# Mutating a minibinder against a Helarchaeota thioredoxin family protein

The target was a thioredoxin family protein from a Candidatus Helarchaeota archaeon, possibly a single domain of it.

Target sequence: MSKGEQEVDEELERIRKKKLQQLKYEVTHPKEDKPKFDTGGKVYWLSVLNFWELVRKYTKVVIECYADWCRPCKALEPILMKLASMHREILFAKLDIDKSAVIADQFQVQGVPTILFFRNGSLVDRQSGAIPIKTIEAHIRKFLG

Starting sequence of the 66-residue minibinder: NLEAQFDETLARLDRLEKAGINPKKMRRYKKFVRVTMKEVREMKKAGIELTPAQMAGIQKLFKILQ

Co-folded model of the target and the binder:
Amino acid sequence: MSKGEQEVDEELERIRKKKLQQLKYEVTHPKEDKPKFDTGGKVYWLSVLNFWELVRKYTKVVIECYADWCRPCKALEPILMKLASMHREILFAKLDIDKSAVIADQFQVQGVPTILFFRNGSLVDRQSGAIPIKTIEAHIRKFLG
Amino acid sequence: NLEAQFDETLARLDRLEKAGINPKKMRRYKKFVRVTMKEVREMKKAGIELTPAQMAGIQKLFKILQ
């Protein structure tokens, strides 16, 4: 039995312990939530001119990727409006994939509707399809809560 | 200088399209760049300057498209 194999196993275990310690820290010390601007309880429209600013500025962002030709996307509009009024600390927004193709491709949005969940500027969840409000709220609690 | 970056980006996307490299995607990307150029030009004509955050977003677009 080679000492080199034992050293590799020990290094991998050290890496796993380090990753576990970082995860435990992140769970007990989430990234500092900055004082949030009141979003006004509205759904915002994204373009290249505001996308990166808004996703970076707000701690919690929920984005519906949509297109004008997308029938299921119309069912999500009243749901997003309701969620935005209930969660003024979360920026709810819409991104038109035909007008913002580069941004949509950056996040590998392949169909509509797709809902993206951002926390502290990072994508933390992606849900494809028109999902009911209870499912969206469950994902908010799990990934943004 | 920003106009030059838009022109260079469109020329690159056009060359990729004509070379048959993801031509449908390149056409969609050219449309996006043109819409952005138009918006920026309209802001300049109205005397509205790009904020640093807006400029950073446009520069990120250029970096993605390199």

The site on the target combined hydrophobic residues (Val48, Leu49, Trp52, Val102, Ile103) with a loop, Ile97 to Ser100, leading into a helix at Ala101. Its charged residues included Glu53, Arg56, Asp98 and Asp105. The binder faced it mainly with its second and third helices. All structures and binding effects described here were computed, and none was measured.

## Step 1: p.Arg28Tyr, p.Phe32Tyr and p.Ile64Val

Tyrosines at 28 and 32, with valine at 64, were predicted to be severely damaging. In the starting design, Arg28 of helix 2 hydrogen-bonded to the backbone of target Ile97 and lay against Ala101. Binder Phe32 sat among target Val48, Lys99, Ser100, Val102 and Ile103, while Ile64, in the binder's terminal loop, touched target Val102 and Gln106. The variant could not be placed reliably, and no single mutation could be blamed.

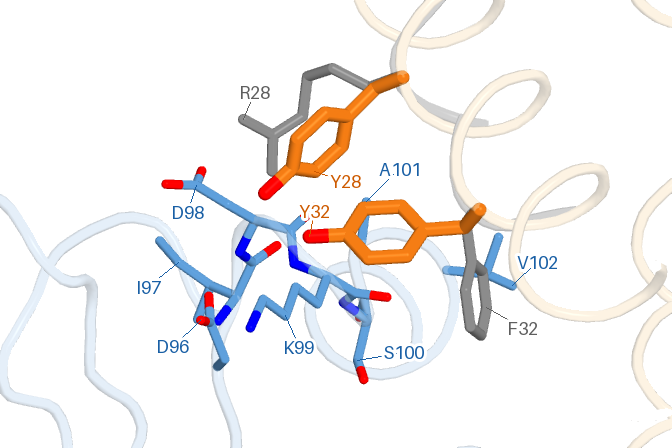
Mutations p.Phe32Tyr and p.Arg28Tyr overlaid on the earlier pose near target Asp96 to Val102, with old side chains gray, new ones orange and target residues blue. These views use one predicted model apiece and draw its polar contacts as dashes; the text follows the consensus of the predictions, so the two can differ.

## Step 2: p.Phe32Tyr and p.Ile58Leu

Predicted affinity was lower with Tyr32 and Leu58 than in the starting design. Ile58, on binder helix 3, had rested against target Leu49. Tyrosine adds a hydroxyl that may not have fitted the surroundings of Phe32, although the variant's binding mode was too uncertain to show this.

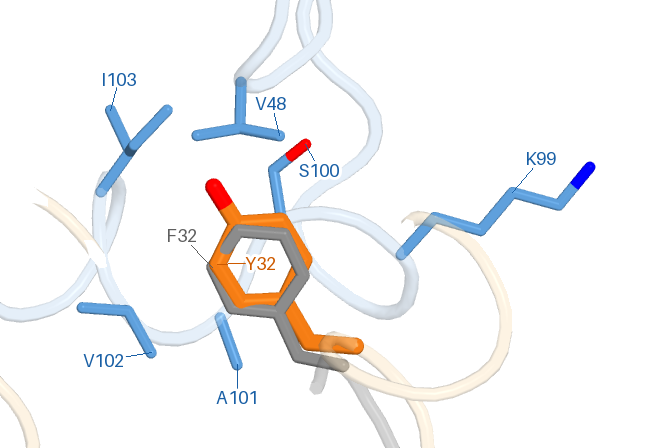
Mutation p.Phe32Tyr with target Val48 and Lys99 to Ile103.

## Step 3: p.Arg28Asn, p.Phe32Met and p.Leu65Phe

The modelled interface deteriorated sharply with Asn28, Met32 and Phe65, and no dependable arrangement emerged. Asparagine may have been too short to reach the backbone of target Ile97, and methionine lacked the flat ring of binder Phe32. Leu65, which had met target Val102 from the terminal loop, also became bulkier.

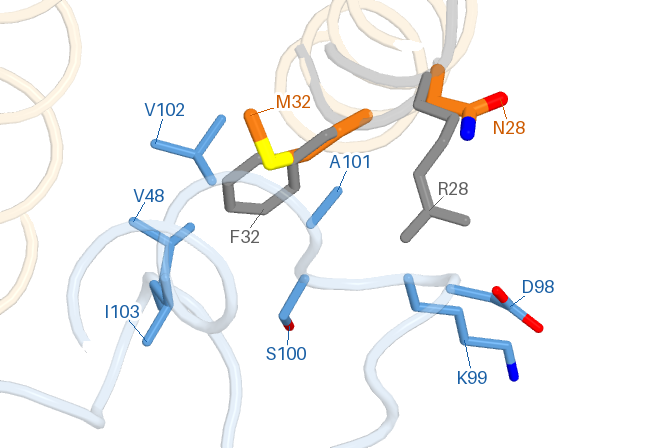
Mutations p.Phe32Met and p.Arg28Asn on the earlier pose, near target Val48 and Asp98 to Ile103.

## Step 4: p.Phe32Leu and p.Met43Leu

Leucines at 32 and 43 were expected to reduce affinity greatly. Binder Met43 had only grazed target Leu49, whereas Phe32 had extensive contacts. Loss of the ring was therefore the likelier cause, suggesting that hydrophobicity alone was insufficient there, though no trustworthy complex supported the inference.

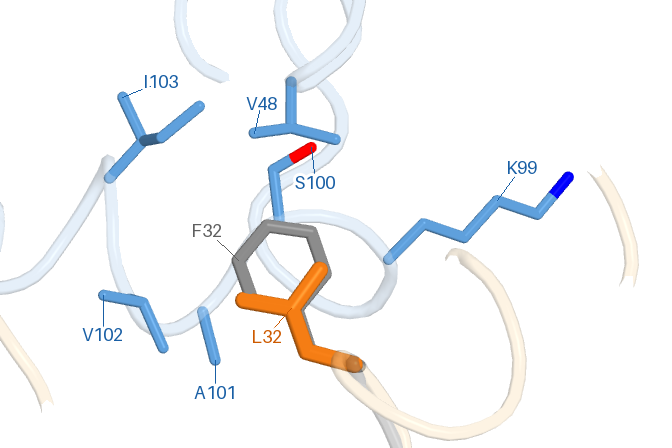
Mutation p.Phe32Leu on the earlier pose, among target Val48 and Lys99 to Ile103.

## Step 5: p.Phe32Tyr and p.Gly57Phe

Pairing Tyr32 with Phe57 was predicted to be highly damaging and left the binder's position unresolved. Gly57 of helix 3 had lain just within reach of target Val48 and Trp52. A large ring could have crowded that gap, perhaps explaining a heavier loss than in step 2, which also included Tyr32.

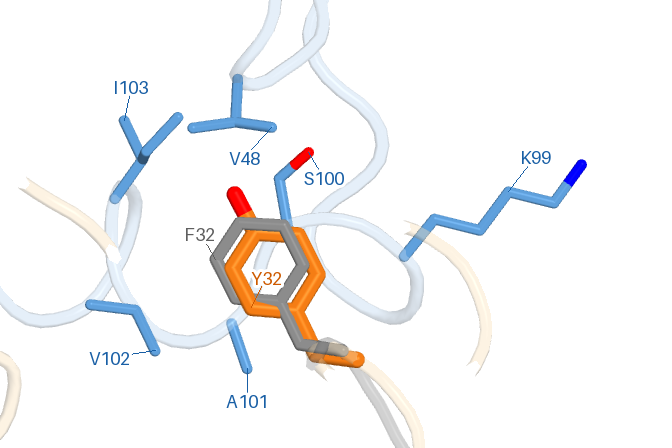
Mutation p.Phe32Tyr on the earlier pose, beside target Val48 and Lys99 to Ile103.

## Step 6: p.Tyr29Thr and p.Leu65Phe

With Thr29 and Phe65, predicted affinity was far lower. Tyr29 of helix 2 had covered target Ala101, Val102 and Asp105 and hydrogen-bonded to the aspartate. Threonine probably could not span that distance. The new contacts were uncertain, however, and Phe65, shared with step 3, may have contributed.

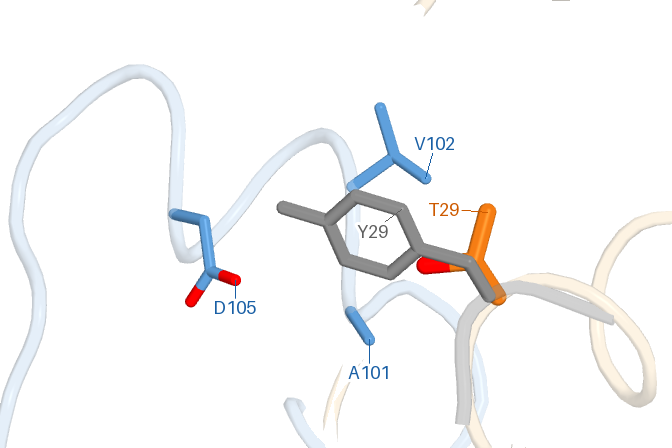
Mutation p.Tyr29Thr on the earlier pose, facing target Ala101, Val102 and Asp105.

## Step 7: p.Arg28Tyr and p.Lys60Arg

Introducing Tyr28 and Arg60 made the modelled interface deteriorate greatly, leaving no credible placement. Lys60 of helix 3 had leaned on target Trp52, and arginine preserved its charge. The more drastic change at 28, which removed the arginine bonded to the target loop, seemed the stronger suspect.

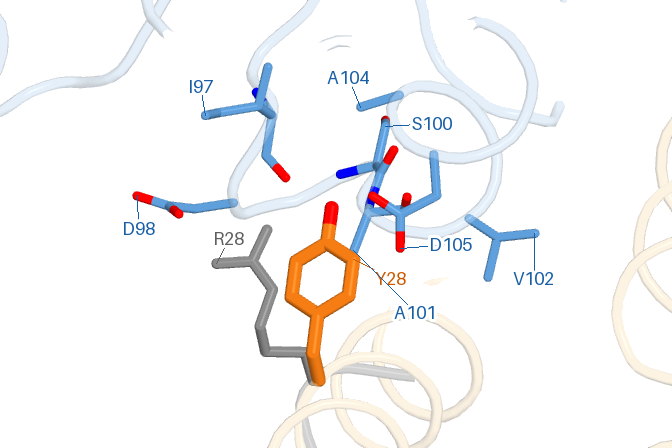
Mutation p.Arg28Tyr on the earlier pose, near target Ile97, Asp98, Ala101 and Asp105.

## Step 8: p.Lys25Arg and p.Lys31Val

Arg25 and Val31, both on helix 2, were together predicted to be advantageous. Lys25 had scarcely reached target Asp105, but arginine formed a salt bridge with it, plausibly because its longer side chain ends in a guanidinium group well suited to a carboxylate. Val31 brushed target Asp98, where lysine had made no lasting contact, and binder Leu61 lost its packing against target Val48. The bridge was the likeliest source of the gain, and both mutations were carried forward in the best design so far.

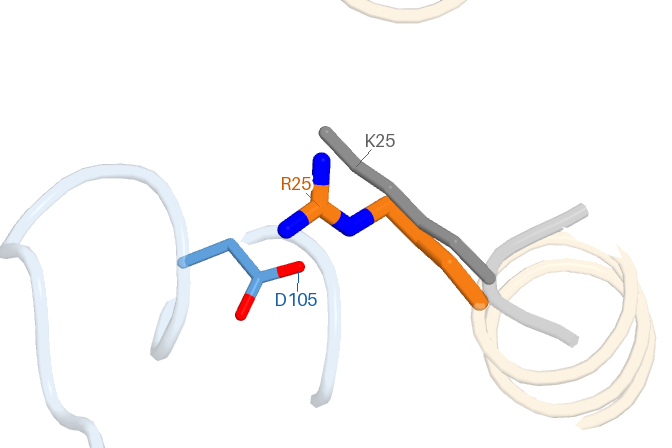
Mutation p.Lys25Arg opposite target Asp105.

## Step 9: p.Phe32His, p.Lys44Ala and p.Ile58Val

The combination of His32, Ala44 and Val58 was expected to enhance affinity greatly. Histidine gave up the contact with target Val48 but retained Lys99, Ser100, Val102 and Ile103, and added hydrogen bonds to the backbone of Ala101 and Val102. Backbone groups at the start of a helix often lack partners, so a compact polar ring may have suited this spot especially well.

Binder position 44 stayed clear of the target, Val58 only skimmed target Val48 and Leu49, and binder Leu65 ceased packing against target Val102. Histidine offered the clearest explanation, although it was not tested alone. All three mutations entered the best design so far.

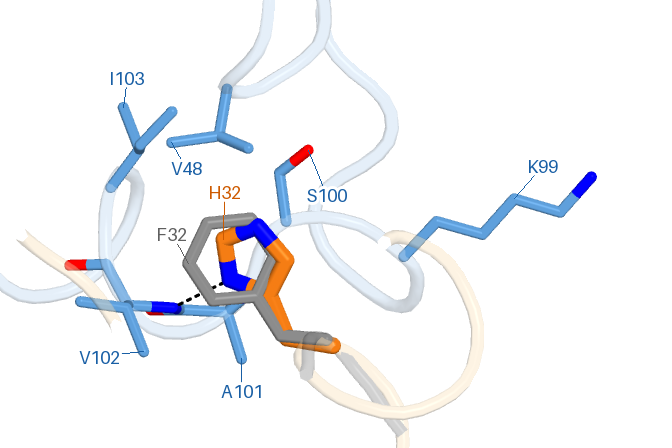
Mutation p.Phe32His among target Val48 and Lys99 to Ile103.

## Step 10: p.Arg25Asp and p.Tyr29Ile

Predicted affinity fell steeply with Asp25 and Ile29, and the complex became poorly defined. Both replaced residues had engaged target Asp105. Aspartate presumably turned attraction into repulsion, while isoleucine could not supply the tyrosine's hydrogen bond.

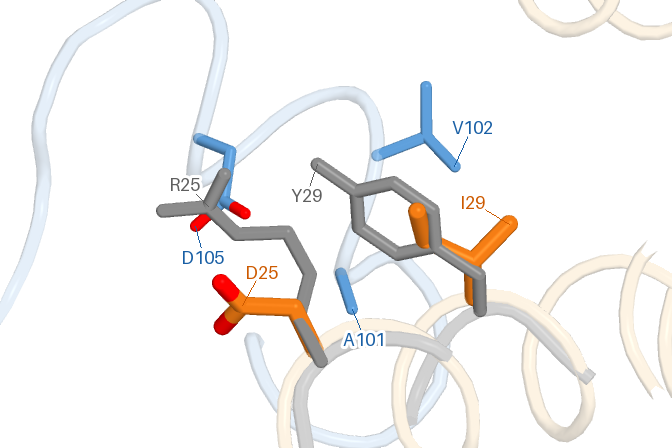
Mutations p.Tyr29Ile and p.Arg25Asp on the earlier pose, near target Ala101, Val102 and Asp105.

## Step 11: p.His32Gln and p.Gln54Trp

Gln32 with Trp54 was predicted to be strongly damaging. Glutamine kept both backbone hydrogen bonds and most of the histidine's packing, losing only target Ile103. On helix 3, Trp54 maintained the contact with target Leu49 and gained a hydrogen bond to target Glu53. These contacts did not readily explain so large a loss, though they hinted that ring shape mattered at 32 as well as hydrogen bonding.

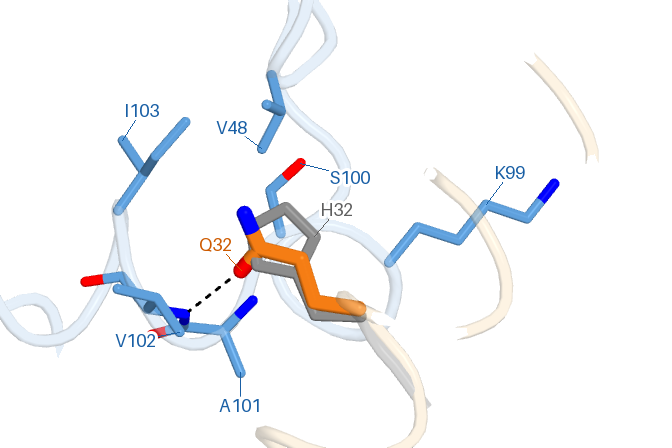
Mutation p.His32Gln with target Val48 and Lys99 to Ile103.

## Step 12: p.Glu39Met, p.Val40Arg and p.Gly57Asn

The modelled interface deteriorated severely with Met39, Arg40 and Asn57. Binder Glu39 had packed against target Leu49, with Val40 at the edge of the same residue and Gly57 close to target Val48. Larger polar side chains at 40 and 57 may have disturbed the fit, but the variant's geometry was too doubtful to tell.

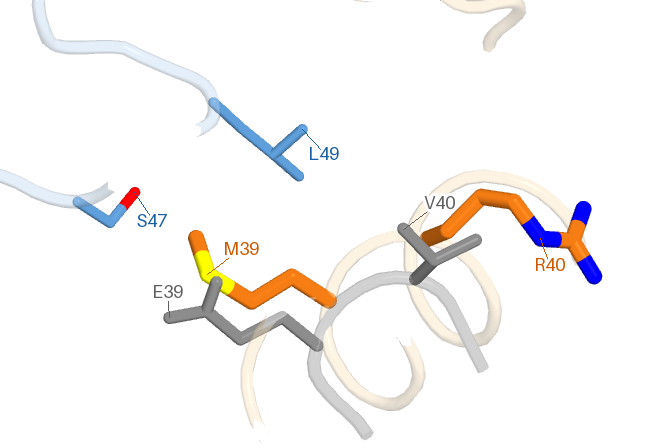
Mutations p.Glu39Met and p.Val40Arg beside target Ser47 and Leu49.

## Step 13: p.Arg28Ile and p.Gln54Tyr

A large reduction in affinity was expected from Ile28 and Tyr54, for which no convincing complex was obtained. By this stage binder Arg28 formed a salt bridge with target Asp98 as well as its bond to Ile97, and an isoleucine side chain could provide neither. Tyrosine also put more bulk beside target Leu49, as tryptophan had in step 11.

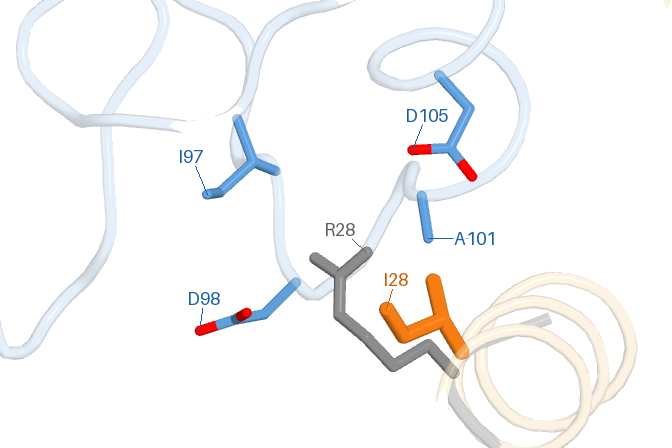
Mutation p.Arg28Ile on the earlier pose, near target Ile97, Asp98, Ala101 and Asp105.

## Step 14: p.Met37Arg and p.Met55Glu

Predicted affinity was higher with Arg37 on helix 2 and Glu55 on helix 3. Neither position touched the target consistently before or after, so direct contacts did not explain the gain. Charged residues may have suited the binder's own surface better than the methionines. Both were retained in the best design so far.

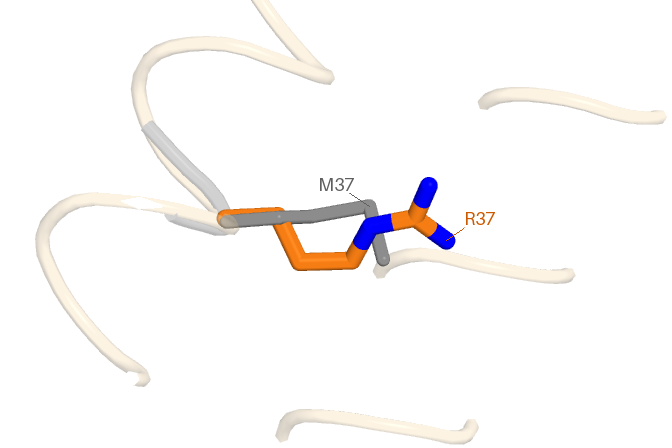
Mutation p.Met37Arg, with no target residue near enough to be drawn.

## Step 15: p.Arg28Val and p.His32Ile

Val28 and Ile32 were predicted to be very damaging, and the binder found no well-defined position. Neither side chain could replace the polar bonds from Arg28 to target Ile97 and Asp98, or from His32 to the backbone of target Val102. Both are also β-branched, which may have strained helix 2.

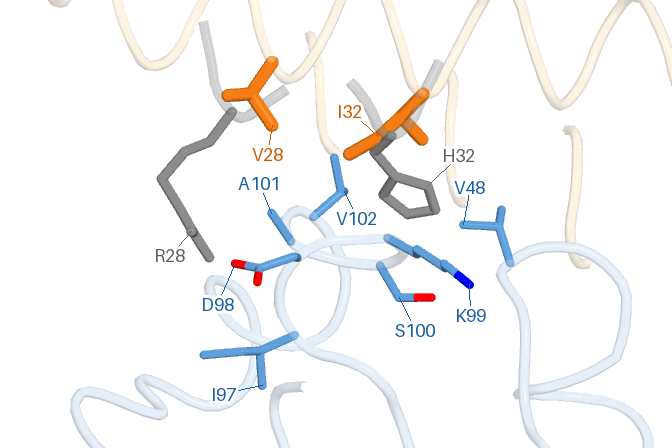
Mutations p.His32Ile and p.Arg28Val with target Val48 and Ile97 to Val102.

## Step 16: p.Ala53Tyr and p.Ile64Gln

Tyr53 and Gln64 were predicted to be tolerated, with essentially no change. The tyrosine on helix 3 lay against target Glu53, as alanine had. Glutamine preserved the contact with target Val102 and added a hydrogen bond to Gln106, which may merely have replaced bonds to water. The pair was not adopted.

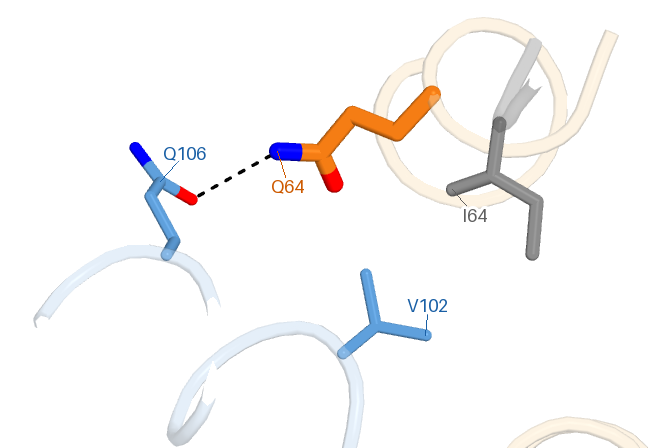
Mutation p.Ile64Gln beside target Val102 and Gln106.

## Step 17: p.Val40Glu, p.Ala53Leu and p.Val58Leu

With Glu40, Leu53 and Leu58, predicted affinity was much lower and the binding mode unclear. Both binder valines had made only glancing contact with target Leu49, and binder position 53 had just accommodated tyrosine. As in step 12, a charge replaced Val40, possibly upsetting packing within the binder.

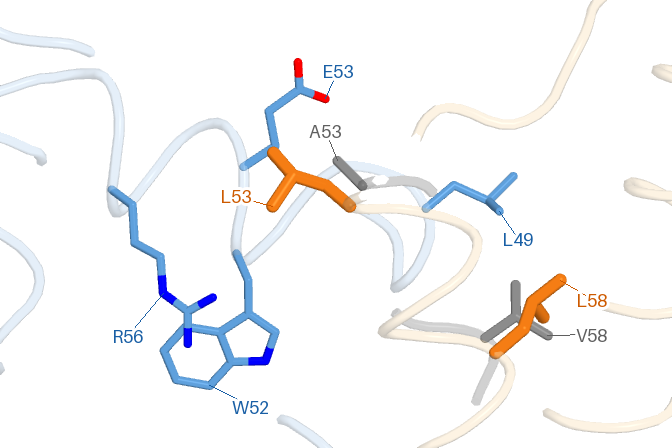
Mutations p.Ala53Leu and p.Val58Leu on the earlier pose, near target Leu49, Trp52, Glu53 and Arg56.

## Step 18: p.Val58Leu and p.Lys60Glu

Leu58 with Glu60 left predicted affinity about the same. Leucine packed more fully against target Leu49. Glutamate kept the contact with target Trp52 and removed a positive charge from beside target Arg56. These apparently helpful changes brought no net benefit and were not kept, but they made Leu58 a less likely cause of the loss in step 17.

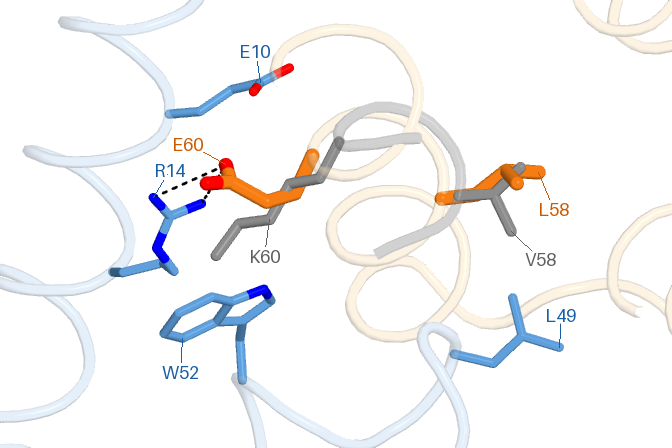
Mutations p.Lys60Glu and p.Val58Leu, with the old binder laid onto the new pose, near target Glu10, Arg14, Leu49 and Trp52.

## Step 19: p.Tyr29Phe and p.Gln54Tyr

The modelled interface deteriorated drastically with Phe29 and Tyr54, and their contacts could not be assigned. Phenylalanine kept the ring but lacked the hydroxyl for bonding to target Asp105. That loss may have mattered, yet every variant with an aromatic residue at 54 also fared badly, so either mutation could have been responsible.

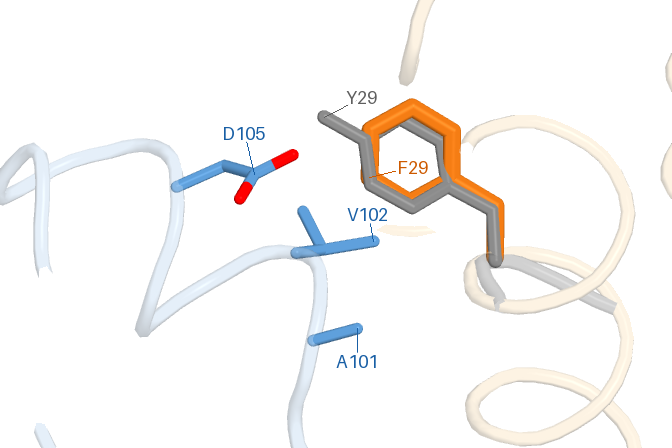
Mutation p.Tyr29Phe on the earlier pose, facing target Ala101, Val102 and Asp105.

## The final design: p.Lys25Arg, p.Lys31Val, p.Phe32His, p.Met37Arg, p.Lys44Ala, p.Met55Glu and p.Ile58Val

The best design overall came from step 14 and included the mutations of steps 8 and 9. Its interface was modelled with confidence, and its predicted affinity was far higher than that of the starting design.

Final sequence: NLEAQFDETLARLDRLEKAGINPKRMRRYKVHVRVTRKEVREMAKAGIELTPAQEAGVQKLFKILQ

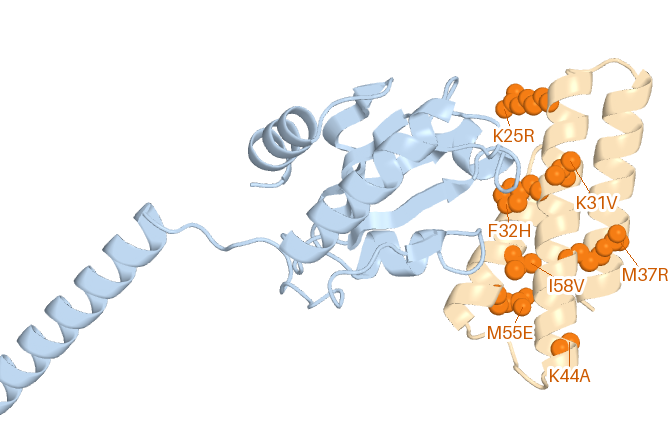
The whole final complex, with the target pale blue, the binder pale orange and side chains that differ from the start as orange spheres.

The predictions favored an interface carried by helix 2. Arginines at binder positions 25 and 28 paired with target Asp105 and Asp98, respectively, and Arg28 also bonded to the Ile97 backbone. Binder Tyr29 combined packing on target Ala101 and Val102 with a hydrogen bond to Asp105. At 32, the favored side chain was histidine, a small ring that both packed where the target's loop met its helix and bonded to the Val102 backbone.

Supporting contacts came from binder Val35 on target Lys99, Thr36 and Leu61 on target Val48, and Glu39 and Gln54 on target Leu49, with Leu61 and Ile64 covering target Val102. Binder positions 53, 58, 60 and 64 accepted some substitutions, and charged residues were favored together at 37 and 55, away from the site.

The predictions argued against replacing Arg28 or Tyr29, reversing the charge at 25, or placing tyrosine, glutamine or an aliphatic residue at 32. They also disfavored variants with a charge at 40, an aromatic ring at 54 or 65, or a larger residue in place of Gly57. Because every step combined mutations, each of these single-position preferences remained an inference.